Side-chain swaps in a nanobody against WhiA

The target is WhiA, a DNA-binding protein from a Clostridiales bacterium; the sequence used may be a single domain. The site spans helical residues and an adjoining loop.

Target sequence: MLVQKYVDGKTARAGNLMLANTDKSVSAAIRQYHDAVTLRDATCGFIGVPKEIKDVAEARIEHADISLDELVERLPEKITKSGLYHRLQKLHELAEKIREEGK

Starting nanobody: QVQLVESGGGLVRPGGSLRLSCAASGSLFNVIFMGWYRQAPGKQRELVARIIANGLTKYADSVKGRFTISRDNAKNAVYLQMNSLKPEDTAVYYCNALEYDGSFNLYWGQGTQVTVSS

Numbering runs sequentially along each chain, with no antibody scheme. Structures are computed, and every effect comes from a model's rating of the interface, not from measurement.

Initially, the nanobody's CDR1 and CDR2 face target residues 41 to 49, CDR3 reaches target P50, E52, L94 and their neighbours, and the framework meets target E101. Each variant is compared with the parent sequence, the best design so far. Swaps always refer to the binder.

1. Q: Would I52S hurt how this binder sticks to the target? A: Yes, it is predicted to hurt badly. Binder I52, in CDR2, rests against target T43, C44 and I47. With serine, the model cannot place the binder reliably. A small polar side chain probably leaves this largely nonpolar patch uncovered.

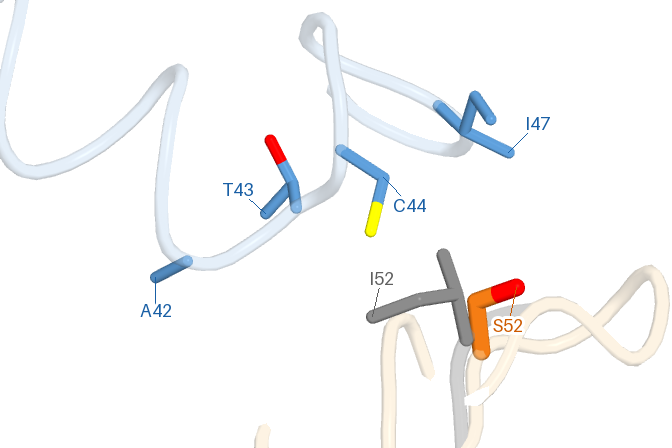
I52S overlaid on the parent's pose near target T43, C44 and I47, with the old side chain gray, the new one orange and target residues blue. Only one of the repeated predictions is pictured each time, with dashes for its possible hydrogen bonds; the text follows the consensus of the predictions, so the two can differ.

2. Q: Predict the outcome of R50Q on complex formation with the target. A: It is predicted to leave complex formation about unchanged. Binder R50, in CDR2, lies against target A42. Glutamine only grazes target A42 and C44, while binder L56 settles against that cysteine. The positive charge seems dispensable in this parent, which stays in place.

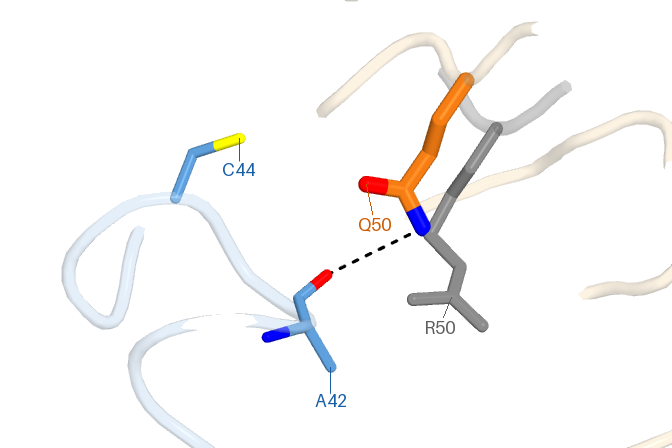
R50Q beside target A42 and C44.

3. Q: Does I52F/N54D/K58E help or hurt? A: It hurts, by prediction. In the parent's CDR2, I52 covers target T43, C44 and I47, N54 touches target I47, and K58 meets target C44 and hydrogen-bonds to the backbone of target D41. The variant has no dependable pose. The ring may crowd the patch, or the new acids may repel target D41, but no swap can be singled out.

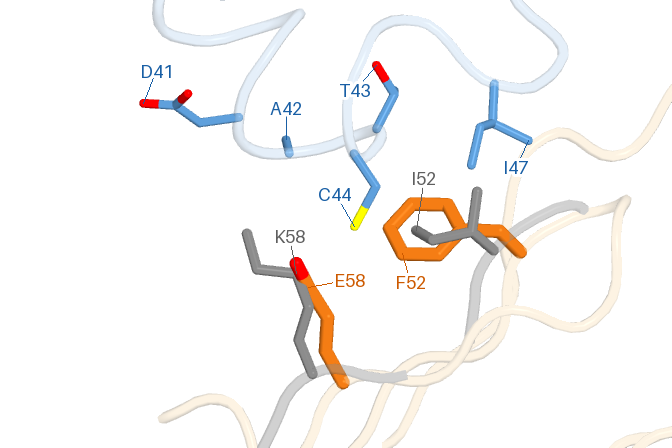
I52F and K58E with target D41, A42, T43, C44 and I47.

4. Q: Would R50Y hurt how this binder sticks to the target? A: Yes, a large loss is expected. The parent's arginine contacts target A42, whereas tyrosine leaves the binder's placement uncertain. Since glutamine is tolerated, the rigid ring is a likelier cause than the missing charge.

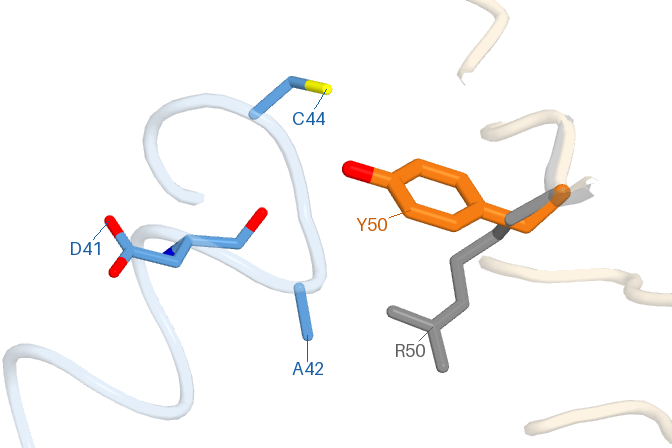
R50Y overlaid on the parent's pose near target D41, A42 and C44.

5. Q: Predict the outcome of G102S on complex formation with the target. A: Complex formation is predicted to be disfavoured. Binder G102, in CDR3, only brushes target K90, and the serine variant yields no trustworthy pose. So light a contact does not explain the loss; the loop may need glycine's backbone freedom.

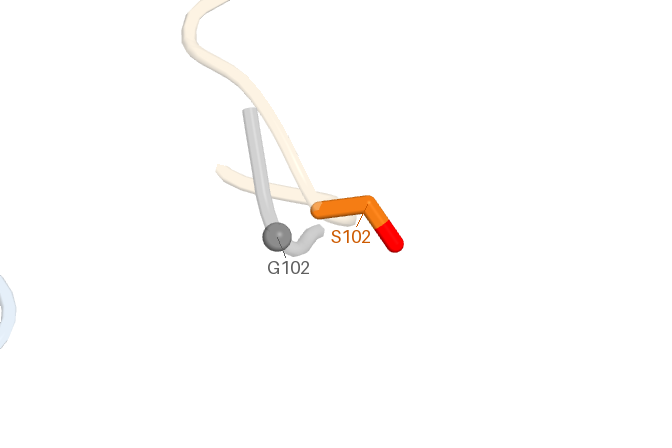
G102S, with no target residue near enough to draw.

6. Q: Does I52W help or hurt? A: It is predicted to hurt greatly. The fit of isoleucine against target T43, C44 and I47 gives way to an uncertain pose. Tryptophan is probably too bulky. Together with I52S, this suggests that the patch needs a nonpolar side chain of moderate size.

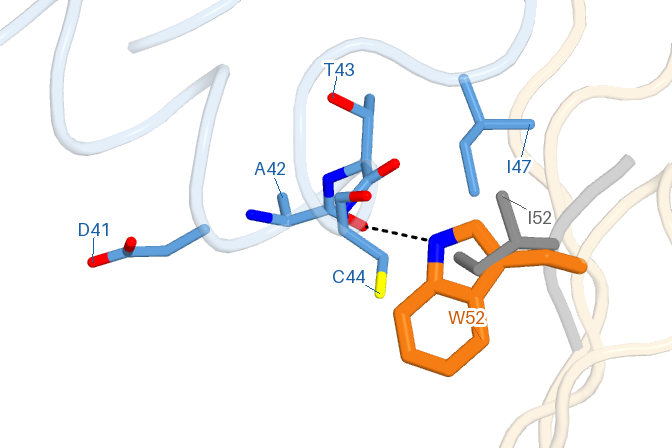
I52W among target D41, A42, T43, C44 and I47.

7. Q: Would R50L/I52L/L56W hurt how this binder sticks to the target? A: No, likely no real effect in the model. Binder L52 keeps isoleucine's contacts, fitting the preference for moderate size. Binder L50 only skims target A42, and W56 leans on target I47, which L56 merely grazed. Binder W108 gains a hydrogen bond to target E101, while binder Y37 and L106 lose hold of target E101 and K97, respectively. Gains and losses may cancel, and the parent sequence stays.

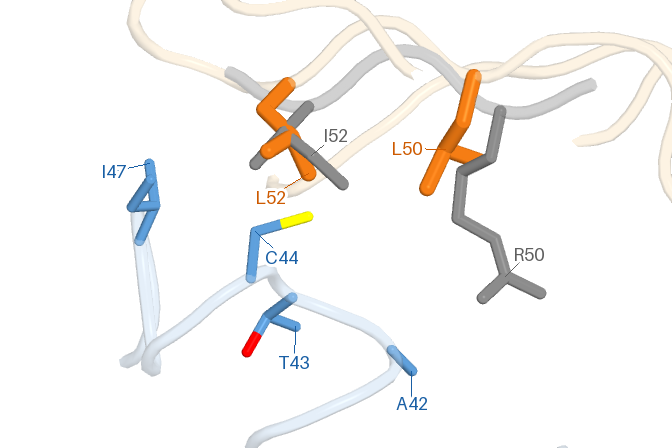
I52L and R50L beside target A42, T43, C44 and I47.

8. Q: Predict the outcome of R50M/I52W/Y100R on complex formation with the target. A: Complex formation is predicted to be strongly disfavoured, with no reliable pose. Besides altering CDR2, the variant removes CDR3's Y100, which lies against target P50 and hydrogen-bonds to target E52. I52W is very damaging alone, so little can be learned about the other swaps.

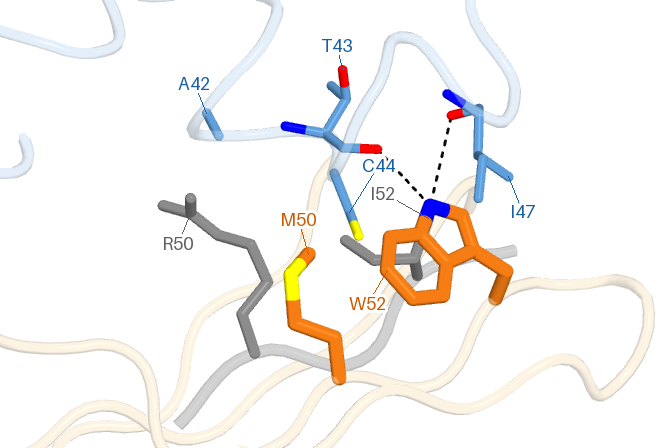
I52W and R50M beside target A42, T43, C44 and I47.

9. Q: Does R50V help or hurt? A: It hurts considerably in the prediction. With valine replacing the arginine beside target A42, the model finds no convincing placement. Valine is short and branches next to the backbone. Arginine, glutamine and leucine, all accommodated here, reach further and lack both that early branch and tyrosine's ring, so shape may matter most.

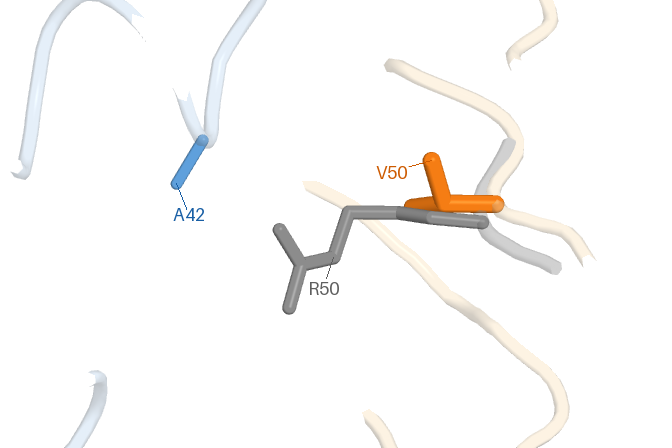
R50V near target A42.

10. Q: Would N54G hurt how this binder sticks to the target? A: Yes, it is predicted to hurt. Binder N54 rests on target I47, and with glycine the pose becomes doubtful. Removing the side chain may uncover that isoleucine or loosen the CDR2 turn.

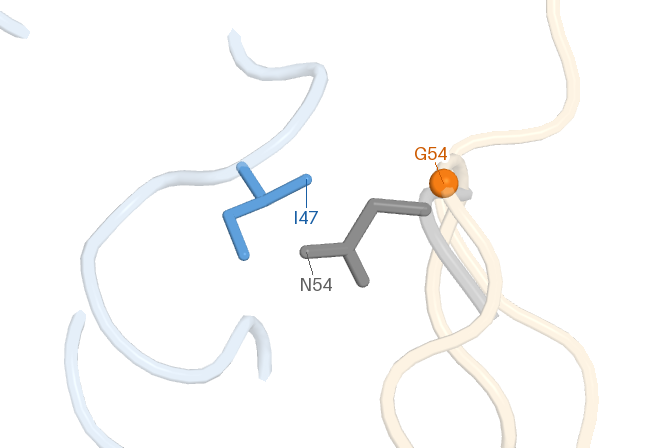
N54G near target I47.

11. Q: Predict the outcome of R50S/N54D/Y100L on complex formation with the target. A: Complex formation is predicted to be heavily disfavoured, and no pose is dependable. Serine shortens the side chain facing target A42, aspartate puts charge by nonpolar target I47, and leucine cannot make tyrosine's hydrogen bond to target E52. Any of these could contribute.

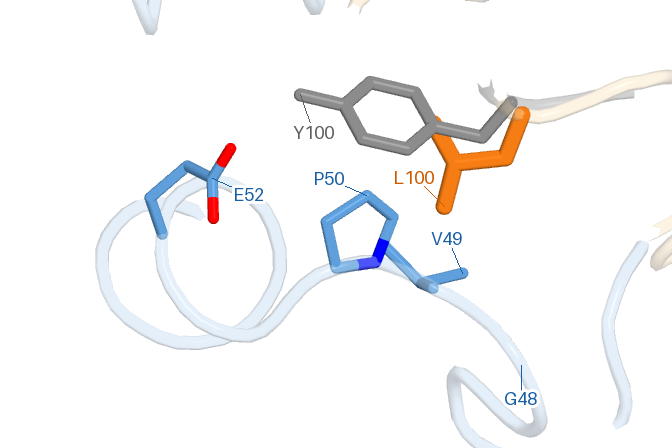
Y100L overlaid on the parent's pose near target G48, V49, P50 and E52.

12. Q: Does K58M help or hurt? A: It is predicted to help greatly. Methionine gives up lysine's hydrogen bond to the backbone of target D41, keeps the contact with target C44 and adds one with target A42. An uncharged, flexible chain plausibly suits these small nonpolar residues, and it avoids the cost of stripping water from a charge. This variant becomes the parent sequence.

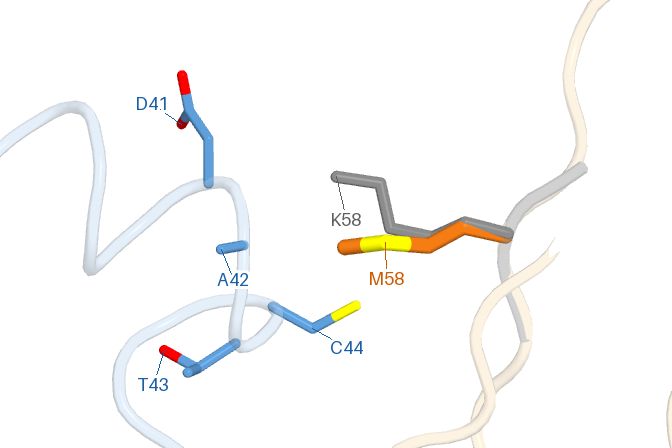
K58M with target D41, A42, T43 and C44.

13. Q: Would F104Y hurt how this binder sticks to the target? A: Yes, it is expected to hurt severely. Binder F104, in CDR3, nestles among target P50, I53 and L94. With tyrosine, the model loses confidence in the placement. The added hydroxyl probably finds neither room nor a partner in this hydrophobic cluster.

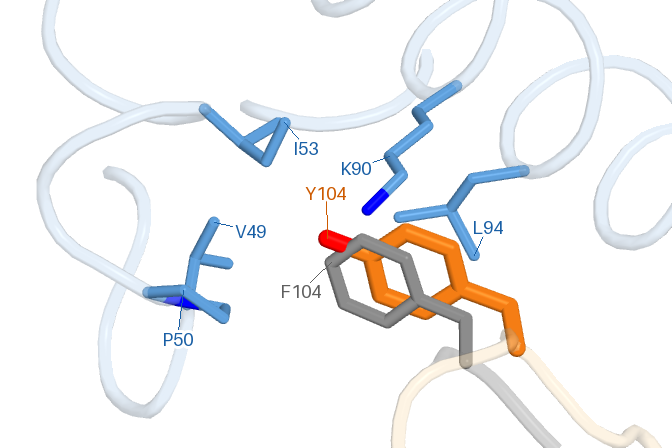
F104Y among target V49, P50, I53, K90 and L94.

14. Q: Predict the outcome of F33Y on complex formation with the target. A: Complex formation is predicted to be strongly favoured. Binder F33, in CDR1, touches target T43. Tyrosine keeps that contact, reaches target A42 and E101, and hydrogen-bonds to the glutamate. Binder R45 gains hydrogen bonds to the backbone of target E100 and E101, though binder I32 leaves target V49. Unlike at position 104, the new hydroxyl has an acceptor waiting, which likely explains the gain. F33Y joins K58M in the parent sequence.

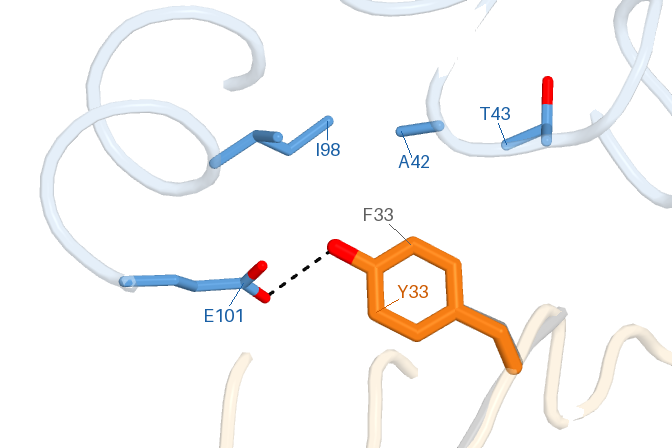
F33Y with target A42, T43, I98 and E101.

15. Q: Does N30D/N54T/Y100P help or hurt? A: It is predicted to hurt a great deal. In CDR1, N30 hydrogen-bonds to the backbone of target G48, whereas D30 makes no lasting contact. Binder T54 and P100 still touch target I47 and P50, respectively. Binder I32 regains target V49 and the backbone of binder S103 bonds to target K97, but binder L56 leaves target C44. Aspartate's inability to donate a hydrogen bond, or proline's stiffening of CDR3, could be responsible; neither is isolated.

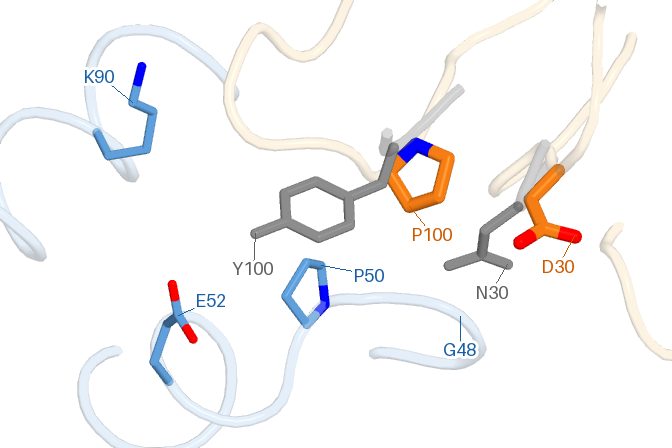
Y100P and N30D with target G48, P50, E52 and K90.

16. Q: Would I52L/L56R/F104V hurt how this binder sticks to the target? A: No, it should actually help, by prediction. Binder L52 still covers target T43, C44 and I47, and R56 keeps the contact with target C44. Binder F104 touched target P50, I53, K90 and L94, with a backbone hydrogen bond to target K97; V104 instead lies along target E93, L94 and K97. Binder Y100 now reaches target I53 and K90, and binder L98 meets target I98, while binder Y33 and M58 lose target A42. The smaller valine may let CDR3 repack, though the credit cannot be divided. All three swaps enter the parent sequence.

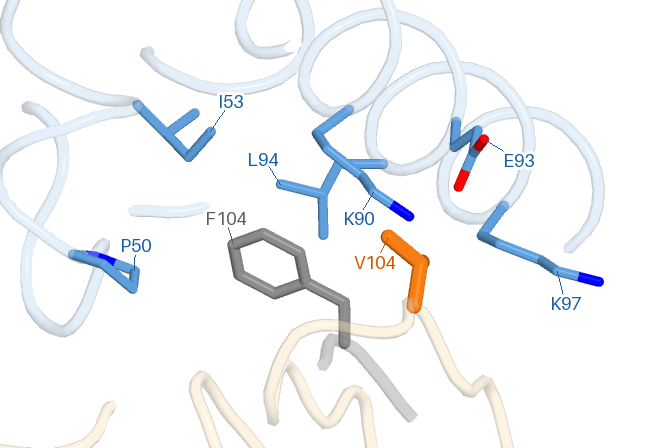
F104V with target P50, I53, K90, E93, L94 and K97.

17. Q: Predict the outcome of L106Y on complex formation with the target. A: Complex formation is predicted to be disfavoured. Binder L106, in CDR3, lies against target K97 and E101. Tyrosine keeps both and hydrogen-bonds to the glutamate, and binder Y100 gains contact with target E52. However, binder G102 loses its backbone hydrogen bond to target K90, and binder V104 slips off target K97. The larger ring may displace the loop, costing more than the new bond repays.

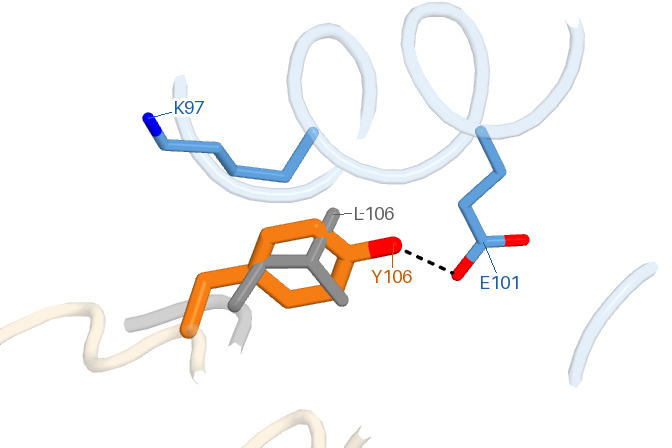
L106Y beside target K97 and E101.

The best design overall is variant 16, carrying F33Y/I52L/L56R/K58M/F104V. Its modelled interface is confident, and it is predicted to bind far better than the starting nanobody.

Final sequence: QVQLVESGGGLVRPGGSLRLSCAASGSLFNVIYMGWYRQAPGKQRELVARILANGRTMYADSVKGRFTISRDNAKNAVYLQMNSLKPEDTAVYYCNALEYDGSVNLYWGQGTQVTVSS

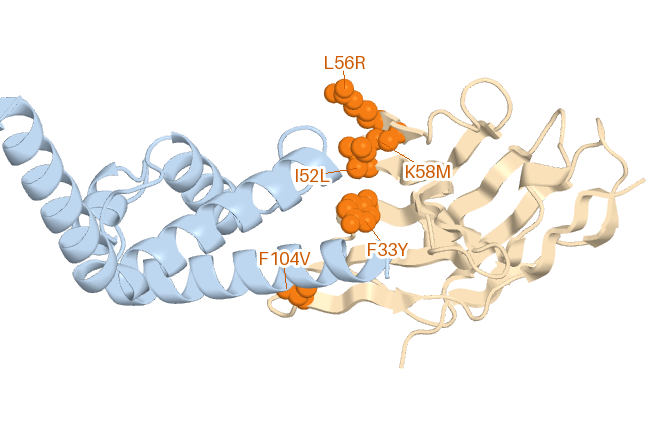
The whole final complex, with the target pale blue, the binder pale orange and side chains that differ from the start as orange spheres.

Against this target, the predictions favour nonpolar cover for the patch around target T43, C44 and I47: isoleucine or leucine at binder position 52, methionine at 58, and a side chain retained at 54. They also favour polar partners for target E101, notably tyrosine at binder position 33. In the final model, binder Y37 and N96 also hydrogen-bond to that glutamate, and binder R50 forms a salt bridge with it.

In CDR3, the predictions favour a nonpolar residue at 104 against target L94, glycine at 102 and leucine at 106. Binder Y100, spanning target P50, E52, I53 and K90, looks worth keeping, though it is never swapped alone. The binder changes to avoid are serine or tryptophan at 52, valine or tyrosine at 50, glycine at 54, serine at 102, and tyrosine at 104 or 106. An added hydroxyl appears to pay only where it finds a partner without disturbing the neighbouring contacts.